A nanobody against a nuclear transport factor 2 family protein

The target was a nuclear transport factor 2 family protein from Rheinheimera, possibly a single domain of it: MISLNPTIASYWHAFNRHDTEALLSCFDPEAVLLYQNQIWVGCADIQRWQHQHQQQLQLVGAAEQAGQTLVQAKAGQQVWCYMFALQDGKISRLIVEPGVAA

The starting nanobody, numbered sequentially along its chain, was: QVQLQESGGGLEQAGDSLRLSCAASGLTISRYYMGWFRQAPGKEREFVAYISRSGGDTYYTNSVKGRFTISRDNAKNTVYLQMNSLKPEDTAVYYCARLDPNADLNSEENYHYWGQGTQVTVSS

Predicted starting complex, target first:
């Protein structure tokens, strides 16, 4: 069992259900999403990102590092590293990069 | 008519420092997050750094952390990128951009959110 901050747990639940309203509620209104080399700023931009990136992800592991929550997740053979920064219970920054398969 | 004008690029040696400026006209930058991006020859444009409206929140791509500092002077309507300990890998055209939450910065329609760019070349 992976123990996650409630906001991050809600993010994963909303993401895998493709629940746009629930997903956006996890983010600060001015949140920044860095998806590889692409930048998405604010809820409207993040909504566009979510509509373009609808995949099912299985959580592999989580860790805390330097004030961020790192989550590894996979879709088939592809591993992704998600780095969540929270402020006042909302995601203020999310970074998504390809990970190294374990 | 909105314009972002980068300046301060040039030819540098590895280990040198350089300060880039991005002056805005036709928009009030204090209303926007601002960012720096770079594009090396034959590569896609990549994110370098962003700064929040007030300057209180900054973030840097891993390859520049500890070497580059983004800052802003809202009274002068200008954003800066201080580049220290330059490496040949920093060679690129550097662009500033306003990070508008309603814009798709990844589409061709986004050209008015970007400056024209300033070349930075770092020799070993």
């Amino acid at each position: 069992m992976i123990s996650l901050n409630p906001t991050i747990a809600s993010y994963w639940h909303a993401f895998n259900r493709h629940d746009t309203e629930a997903l956006l509620s996890c983010f600060d209104p001015e949140a920044v999403l860095l998806y590889q080399n692409q930048i998405w700023v604010g809820c409207a931009d993040i909504q566009r990102w979510q509509h373009q990136h609808q995949q099912q992800l299985q959580l592999v592991g989580a860790a805390e590092q330097a004030g961020q929550t790192l989550v590894q997740a996979k879709a088939g053979q592809q591993v992704w590293c998600y780095m969540f920064a929270l402020q006042d219970g909302k995601i203020s920054r999310l970074i998504v990069e390809p990970g190294v398969a374990a | 008519q909105v314009q972002l004008q980068e300046s301060g690029g040039g030819l540098e040696q590895a280990g040198d420092s350089l300060r880039l400026s991005c002056a805005a006209s036709g928009l009030t930058i204090s209303r926007y997050y601002m960012g720096w991006f770079r594009q090396a020859p034959g590569k896609e444009r990549e994110f370098v750094a962003y700064i929040s409206r007030s300057g209180g929140d900054t973030y840097y791509t891993n390859s520049v952390k500890g070497r580059f500092t983004i800052s802003r002077d809202n009274a002068k309507n200008t954003v800066y990128l201080q580049m220290n300990s330059l490496k040949p890998e920093d060679t690129a055209v550097y662009y500033c951009a306003r990070l508008d939450p309603n814009a798709d910065l990844n589409s061709e329609e986004n050209y008015h959110y970007w400056g024209q760019g300033t070349q930075v070349t770092v020799s070993s």

All structures and binding outcomes described here came from computation rather than experiment.

The first round made the swap p.Asn102Tyr in the binder's CDR3 loop, and it scored below the starting design. Asn102 had only grazed the target's helical residues Ala44 and Arg48, and with tyrosine the binder could not be placed reliably. The ring probably needed more room than the helix left. The starting design remained the parent, the best so far and the basis for further swaps.

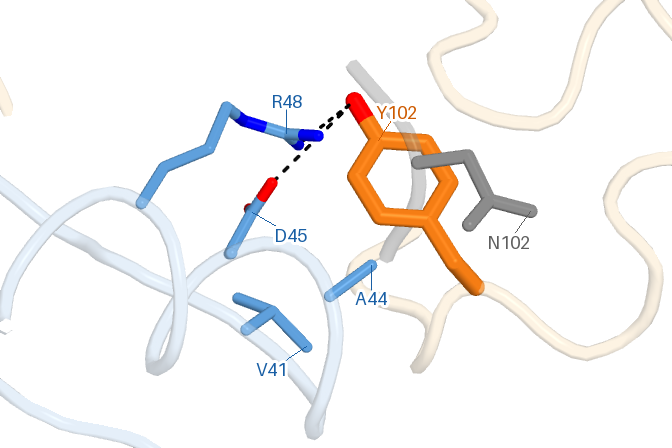
The swap p.Asn102Tyr, with the old side chain in gray, the new one in orange and target residues Val41, Ala44, Asp45 and Arg48 in blue. These views use one predicted model apiece and draw its polar contacts as dashes; a bond that most other predictions lack is treated as absent in the text.

Round two combined p.Asn102Gln + p.Asn106Leu, a pair expected to hurt binding. Both CDR3 asparagines had made light contact, Asn106 with the target's Gln38, Ile39 and Trp40. The variant's placement was uncertain, and either the longer side chain at 102 or the lost amide at 106 could have been responsible.

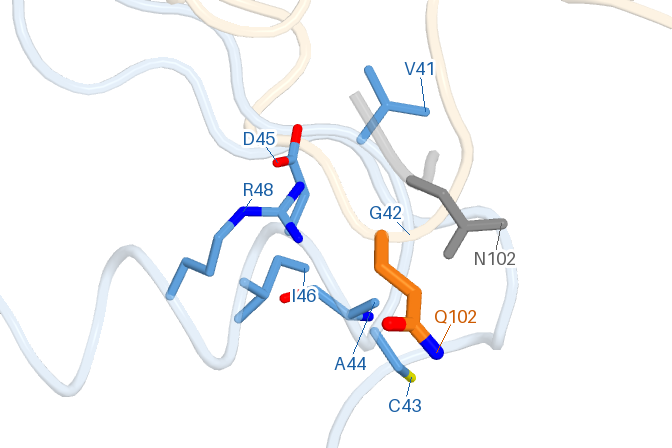
The swap p.Asn102Gln, laid onto the parent's pose, near target residues Val41, Ala44, Asp45 and Arg48.

With p.Tyr50Met in CDR2, round three gave what was expected to be a weaker binder. Tyr50 had rested against Val32 and Arg93 on the target's strands, whereas the methionine variant found no dependable pose. A flexible chain may have been a poor substitute for that broad, rigid ring.

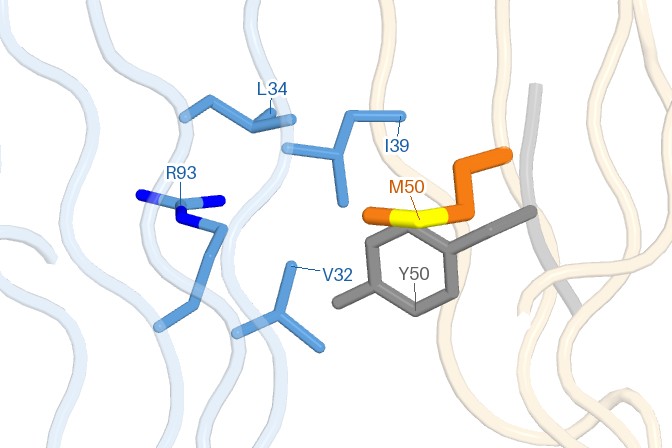
The swap p.Tyr50Met beside target residues Val32, Leu34, Ile39 and Arg93.

Round four tried p.Asn102Gly, which scored above the parent. Where asparagine had merely brushed the helix, glycine used its backbone to hydrogen-bond with the target's Val41 backbone and with Arg48. The binder's Asp104 gained contact and a salt bridge with Arg48, although its Tyr33 and Arg53 lost packing against the target's Glu30. Removing the side chain apparently let the loop approach closely, consistent with the earlier results for larger residues. This variant became the parent.

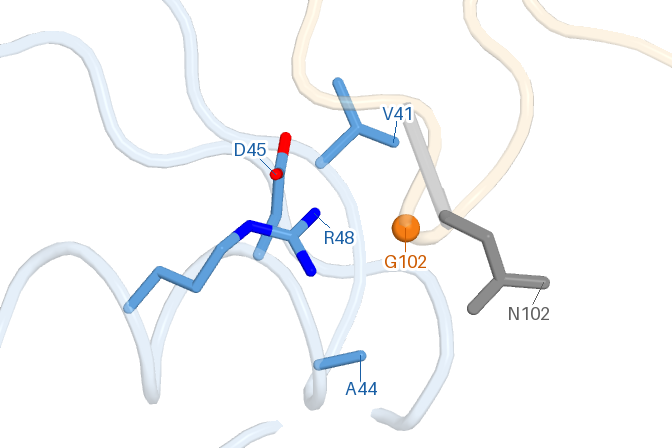
The swap p.Asn102Gly beside target residues Val41, Ala44, Asp45 and Arg48.

In round five, p.Tyr33Met + p.Arg53Lys was expected to help, and both swaps were carried forward. Met33 in CDR1 kept the hydrophobic contact with the target's Val32, and Lys53 in CDR2 kept the salt bridge to its Glu30. Elsewhere the binder's Pro101 settled against target Val41, while Asp104 lost its salt bridge. Each new residue did its predecessor's job, so the contacts did not clearly explain the gain or assign it to either swap.

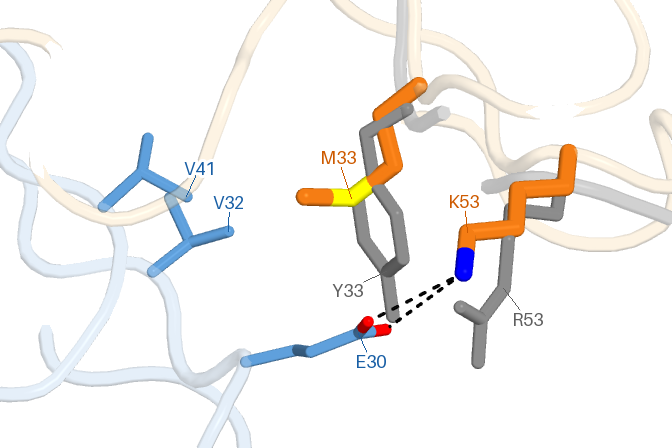
The swaps p.Tyr33Met + p.Arg53Lys with target residues Glu30, Val32 and Val41.

The CDR2 swap of round six, p.Tyr59Arg, scored far below the parent. Tyr59 had lain across the target's Leu34, Arg93 and Ile95, and arginine left the binding mode unresolved. A positive charge was probably unwelcome beside two hydrophobic side chains and another arginine.

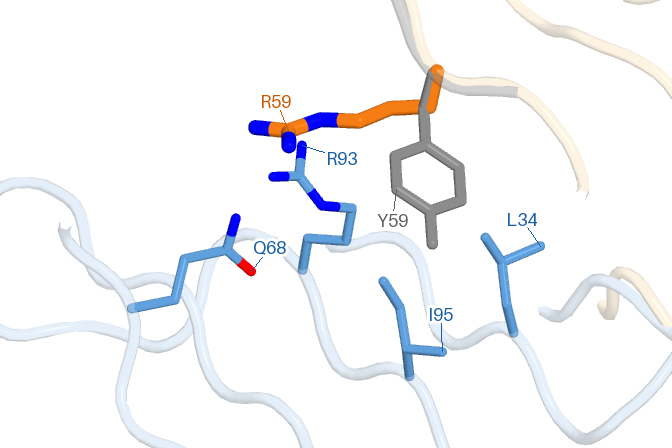
The swap p.Tyr59Arg, laid onto the parent's pose, near target residues Leu34, Arg93 and Ile95.

Round seven introduced p.Tyr50Asp and was expected to hurt. Aspartate formed a salt bridge with the target's Arg93 but gave up Val32, and the binder shifted. Its Glu44 replaced Glu46 against target Asn37, and its Tyr59 moved from target Leu34 to Ala85, while framework Phe47 lost target Ile39. The new charge pair seemingly could not repay the lost hydrophobic packing, and tyrosine stayed.

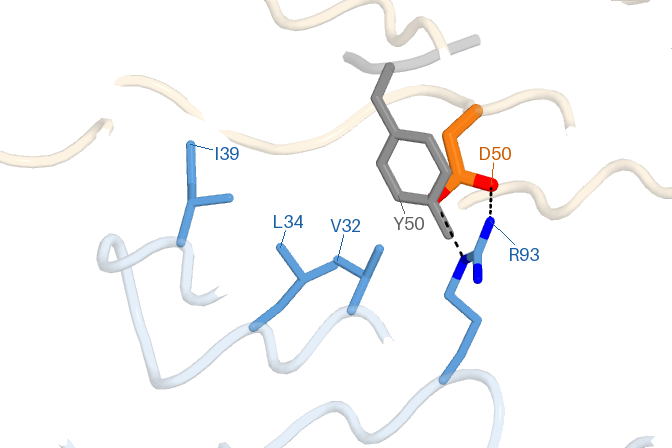
The swap p.Tyr50Asp with target residues Val32, Leu34, Ile39 and Arg93.

A much weaker binder was expected from p.Asn106Asp in round eight. In this parent, Asn106 lay against the target's Gln38 and Trp40 and hydrogen-bonded to the Ile39 backbone, but aspartate held no lasting contact. The binder's Asp104 also came away from target Asp45 and Arg48, and a new hydrogen bond from its Thr61 to target Asn37 did not compensate. Although similar in shape, aspartate lacks asparagine's hydrogen-bond donor, which may have anchored the loop.

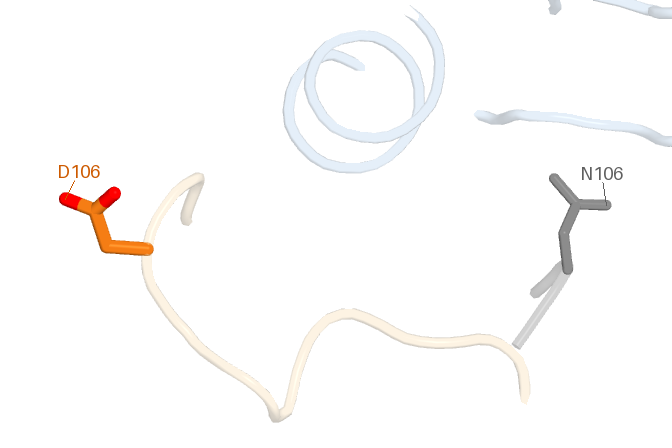
The swap p.Asn106Asp, with the parent laid onto the new pose and no target residue close enough to be drawn.

Round nine's p.Pro101Val, in CDR3, scored below the parent. Proline had sat against the target's Val41, whereas valine touched Glu30 instead. A hydrophobic pairing was lost, and perhaps also the backbone restraint with which proline shaped the loop.

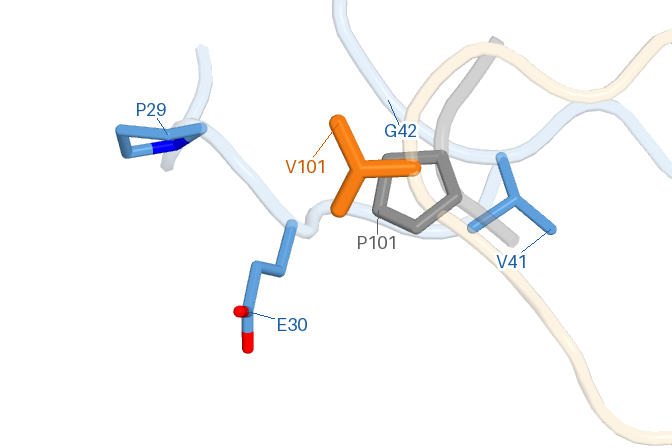
The swap p.Pro101Val among target residues Pro29, Glu30, Val41 and Gly42.

At the same position, p.Pro101Arg in round ten was expected to hurt badly. The proline's contact with target Val41 gave way to a complex that could not be modelled with confidence. Acidic target residues lay nearby, but the two results suggested that a compact ring mattered more here than a complementary charge.

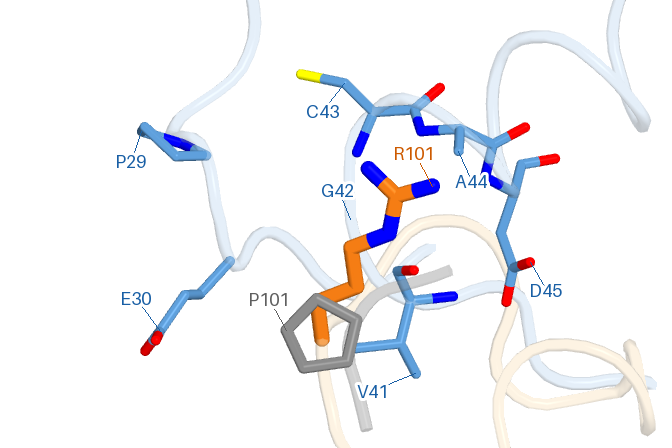
The swap p.Pro101Arg, laid onto the parent's pose, near target residues Glu30, Val41 and Asp45.

Round eleven brought together p.Tyr59Gln + p.Leu105Tyr + p.Asn110Arg, giving what was expected to be a stronger binder and the next parent. Neutral Gln59 retained the target's Leu34, Arg93 and Ile95, so an aromatic ring was not essential there. In CDR3, Tyr105 leaned on target Val41 where leucine had only skimmed Ile39, and Arg110, like the asparagine before it, made no persistent contact. The binder's Tyr50 gained target Ile39, and its Thr61 hydrogen-bonded to target Asn37, while Glu46, Pro101 and Asp104 each lost a contact. No single swap could be credited.

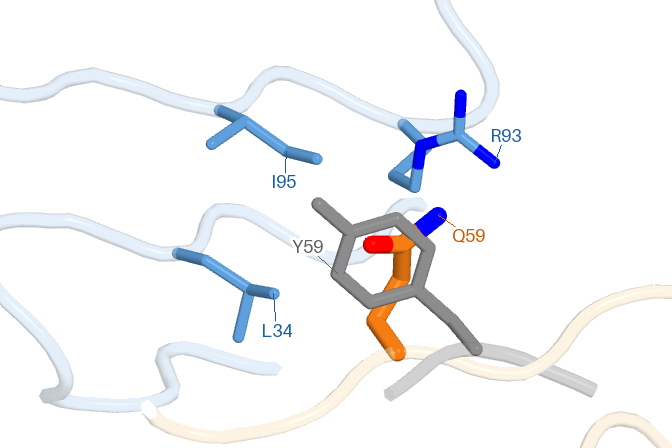
The swap p.Tyr59Gln against target residues Leu34, Arg93 and Ile95.

In round twelve, p.Tyr50Trp + p.Asp104Phe + p.Asn106Asp scored far below the parent. No trustworthy pose remained to replace the contacts of Tyr50 with target Val32 and Ile39, or of Asn106 with target residues 38 to 40. Removing Asp104 might have eased repulsion from the target's Asp45, but any such benefit was hidden. The swap at 106 had already been costly alone, so little could be inferred about the two aromatic replacements.

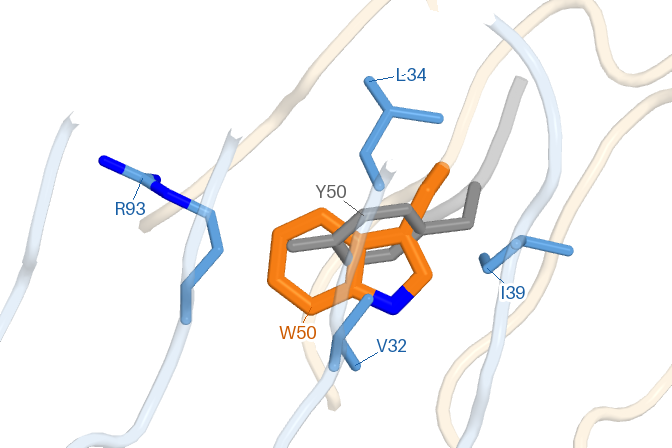
The swap p.Tyr50Trp beside target residues Val32, Leu34, Ile39 and Arg93.

Round thirteen, p.Ile29Val + p.Leu99Ile + p.Ala103Asp + p.His112Trp, was expected to help, and all four swaps passed into the parent. Position 29 in CDR1 stayed off the target, and Asp103 only brushed its Ala44, where alanine had grazed Val41, Asp45 and Arg48. Ile99 and Trp112 in CDR3, whose predecessors had made little or no contact, both met target Val41, as did the binder's Met33 and Pro101. Gly102 exchanged its bond to target Arg48 for one to the Ala44 backbone, Asp104 moved clear of target Asp45, and Gln59 lost target Ile95. Enclosing Val41 in hydrophobic side chains was a plausible source of the gain, though no swap was isolated.

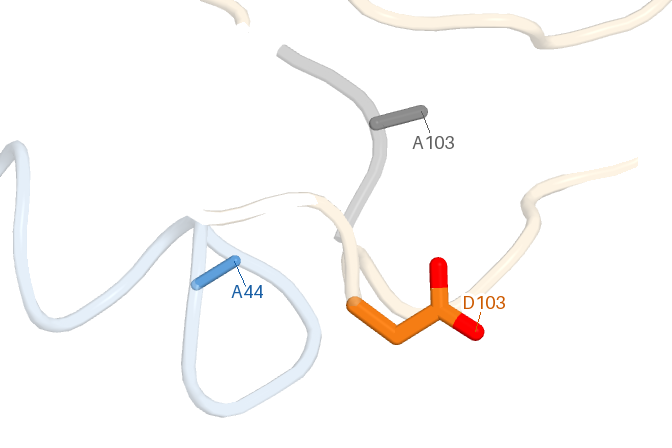
The swap p.Ala103Asp near target Ala44, with the parent laid onto the new pose.

The pair p.Asp103Ser + p.Asp104Gln in round fourteen scored below the parent. Serine grazed target Ala44 just as aspartate had, but Gln104 lost the backbone hydrogen bond to target Arg48 and only brushed Ala44. The binder's Gly102 also lost its bond to Ala44, and Tyr105 slipped off target Cys43 and Ala44. One or both aspartates may have held the loop in a shape that fitted the helix.

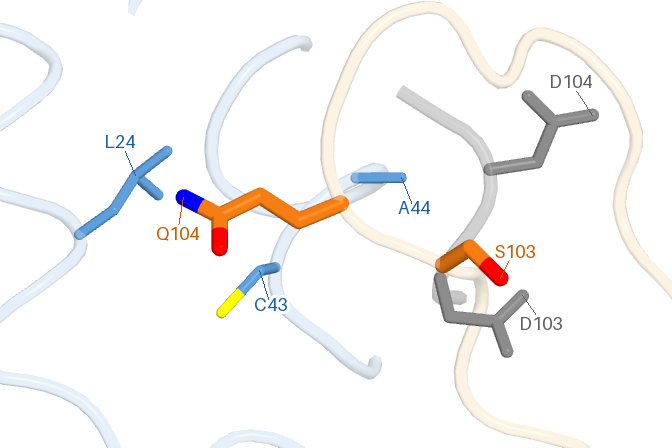
The swaps p.Asp103Ser + p.Asp104Gln near target residues Leu24, Cys43 and Ala44, with the parent laid onto the new pose.

For round fifteen the swaps were p.Tyr50His + p.Ser107Asp, expected to make a far weaker binder. Tyr50 had covered target Val32 and Ile39, and the backbone of Ser107 in CDR3 had hydrogen-bonded to target Arg48. The variant could not be positioned with any certainty. Histidine's smaller, more polar ring may have suited the hydrophobic patch poorly, or the aspartate may have disturbed the loop.

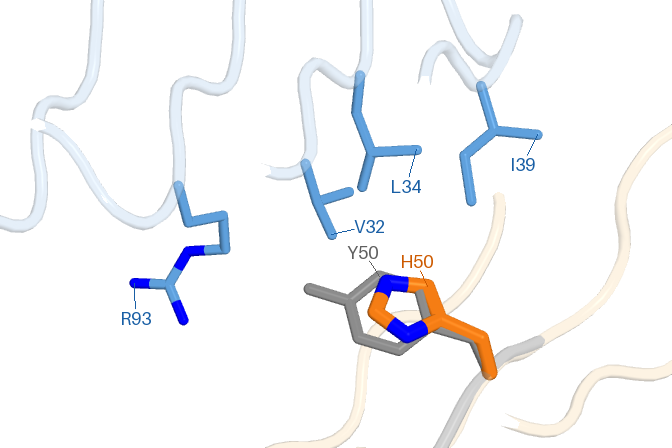
The swap p.Tyr50His, laid onto the parent's pose, near target residues Val32, Leu34, Ile39 and Arg93.

Round sixteen paired p.Tyr50Phe + p.Ser107Ile and scored far below the parent. The same parental contacts were at stake, and again no reliable pose emerged. Phenylalanine removed only a hydroxyl, while isoleucine put a branched hydrophobic group in place of a small polar one. The result could not show whether the tyrosine hydroxyl itself mattered.

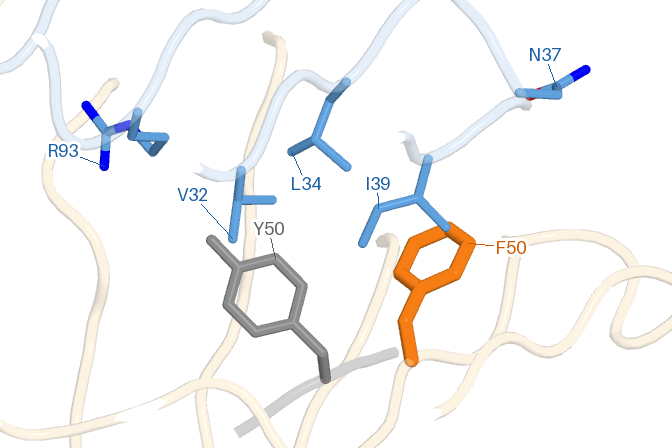
The swap p.Tyr50Phe with target residues Val32, Leu34, Asn37, Ile39 and Arg93.

In round seventeen, p.Asp57Leu + p.Asp103Val was expected to hurt severely. Asp57 in CDR2 had formed a salt bridge with the target's Arg93, Asp103 had lightly touched its Ala44, and the variant had no well-defined placement. Losing the salt bridge was a likely cause, although a change in the CDR3 loop could not be excluded.

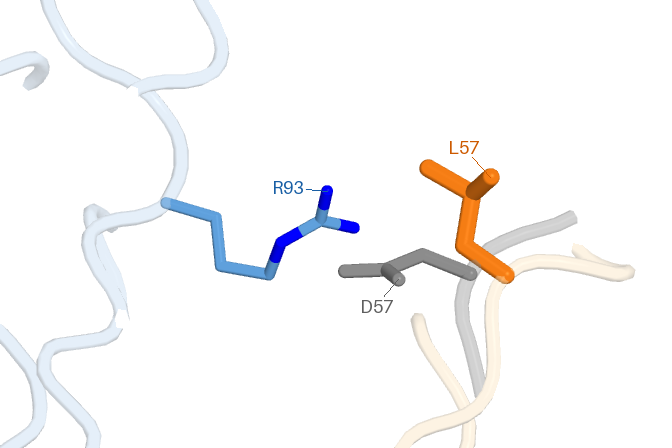
The swap p.Asp57Leu, laid onto the parent's pose, near target Arg93.

The best design overall came from round thirteen. It scored far above the starting nanobody, had a confidently predicted interface, and carried the swaps from rounds four, five, eleven and thirteen: QVQLQESGGGLEQAGDSLRLSCAASGLTVSRYMMGWFRQAPGKEREFVAYISKSGGDTQYTNSVKGRFTISRDNAKNTVYLQMNSLKPEDTAVYYCARIDPGDDYNSEERYWYWGQGTQVTVSS

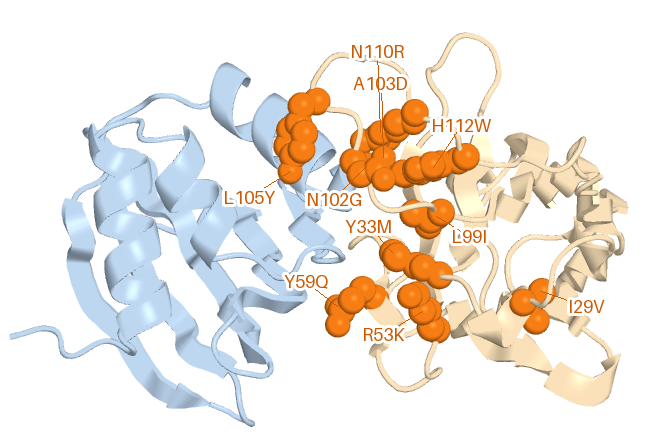
The whole final complex, with the target in pale blue, the binder in pale orange and side chains that differ from the start as orange spheres.

The predictions favored hydrophobic cover for the target's strands. The binder's Met33, Ile99, Pro101 and Trp112 surrounded target Val41, while Phe37, Phe47 and Tyr50 shared the patch formed by target Val32, Leu34 and Ile39. Complementary charges bordered this core, with the binder's Lys53, Asp57 and Arg110 pairing with target Glu30, Arg93 and Asp45, respectively. Arg110 also bonded to the target's Ile39 backbone in the final model. Neutral Gln59 lay on target Leu34 and Arg93, and framework Thr61 and Asn62 hydrogen-bonded to target Asn37.

Along the target's helix, the predictions favored close backbone contact. This meant glycine at binder position 102, Asp104 and Ser107 offering their backbones to target Arg48, and Tyr105 lying against target Cys43, Ala44 and Gln47. They disfavored larger side chains at binder position 102, replacing Pro101 or Tyr50, arginine at 59 and aspartate at 106. Less certainly, because those swaps came only in combinations, they also argued for leaving Asp57, Asp103, Asp104 and Ser107 in place.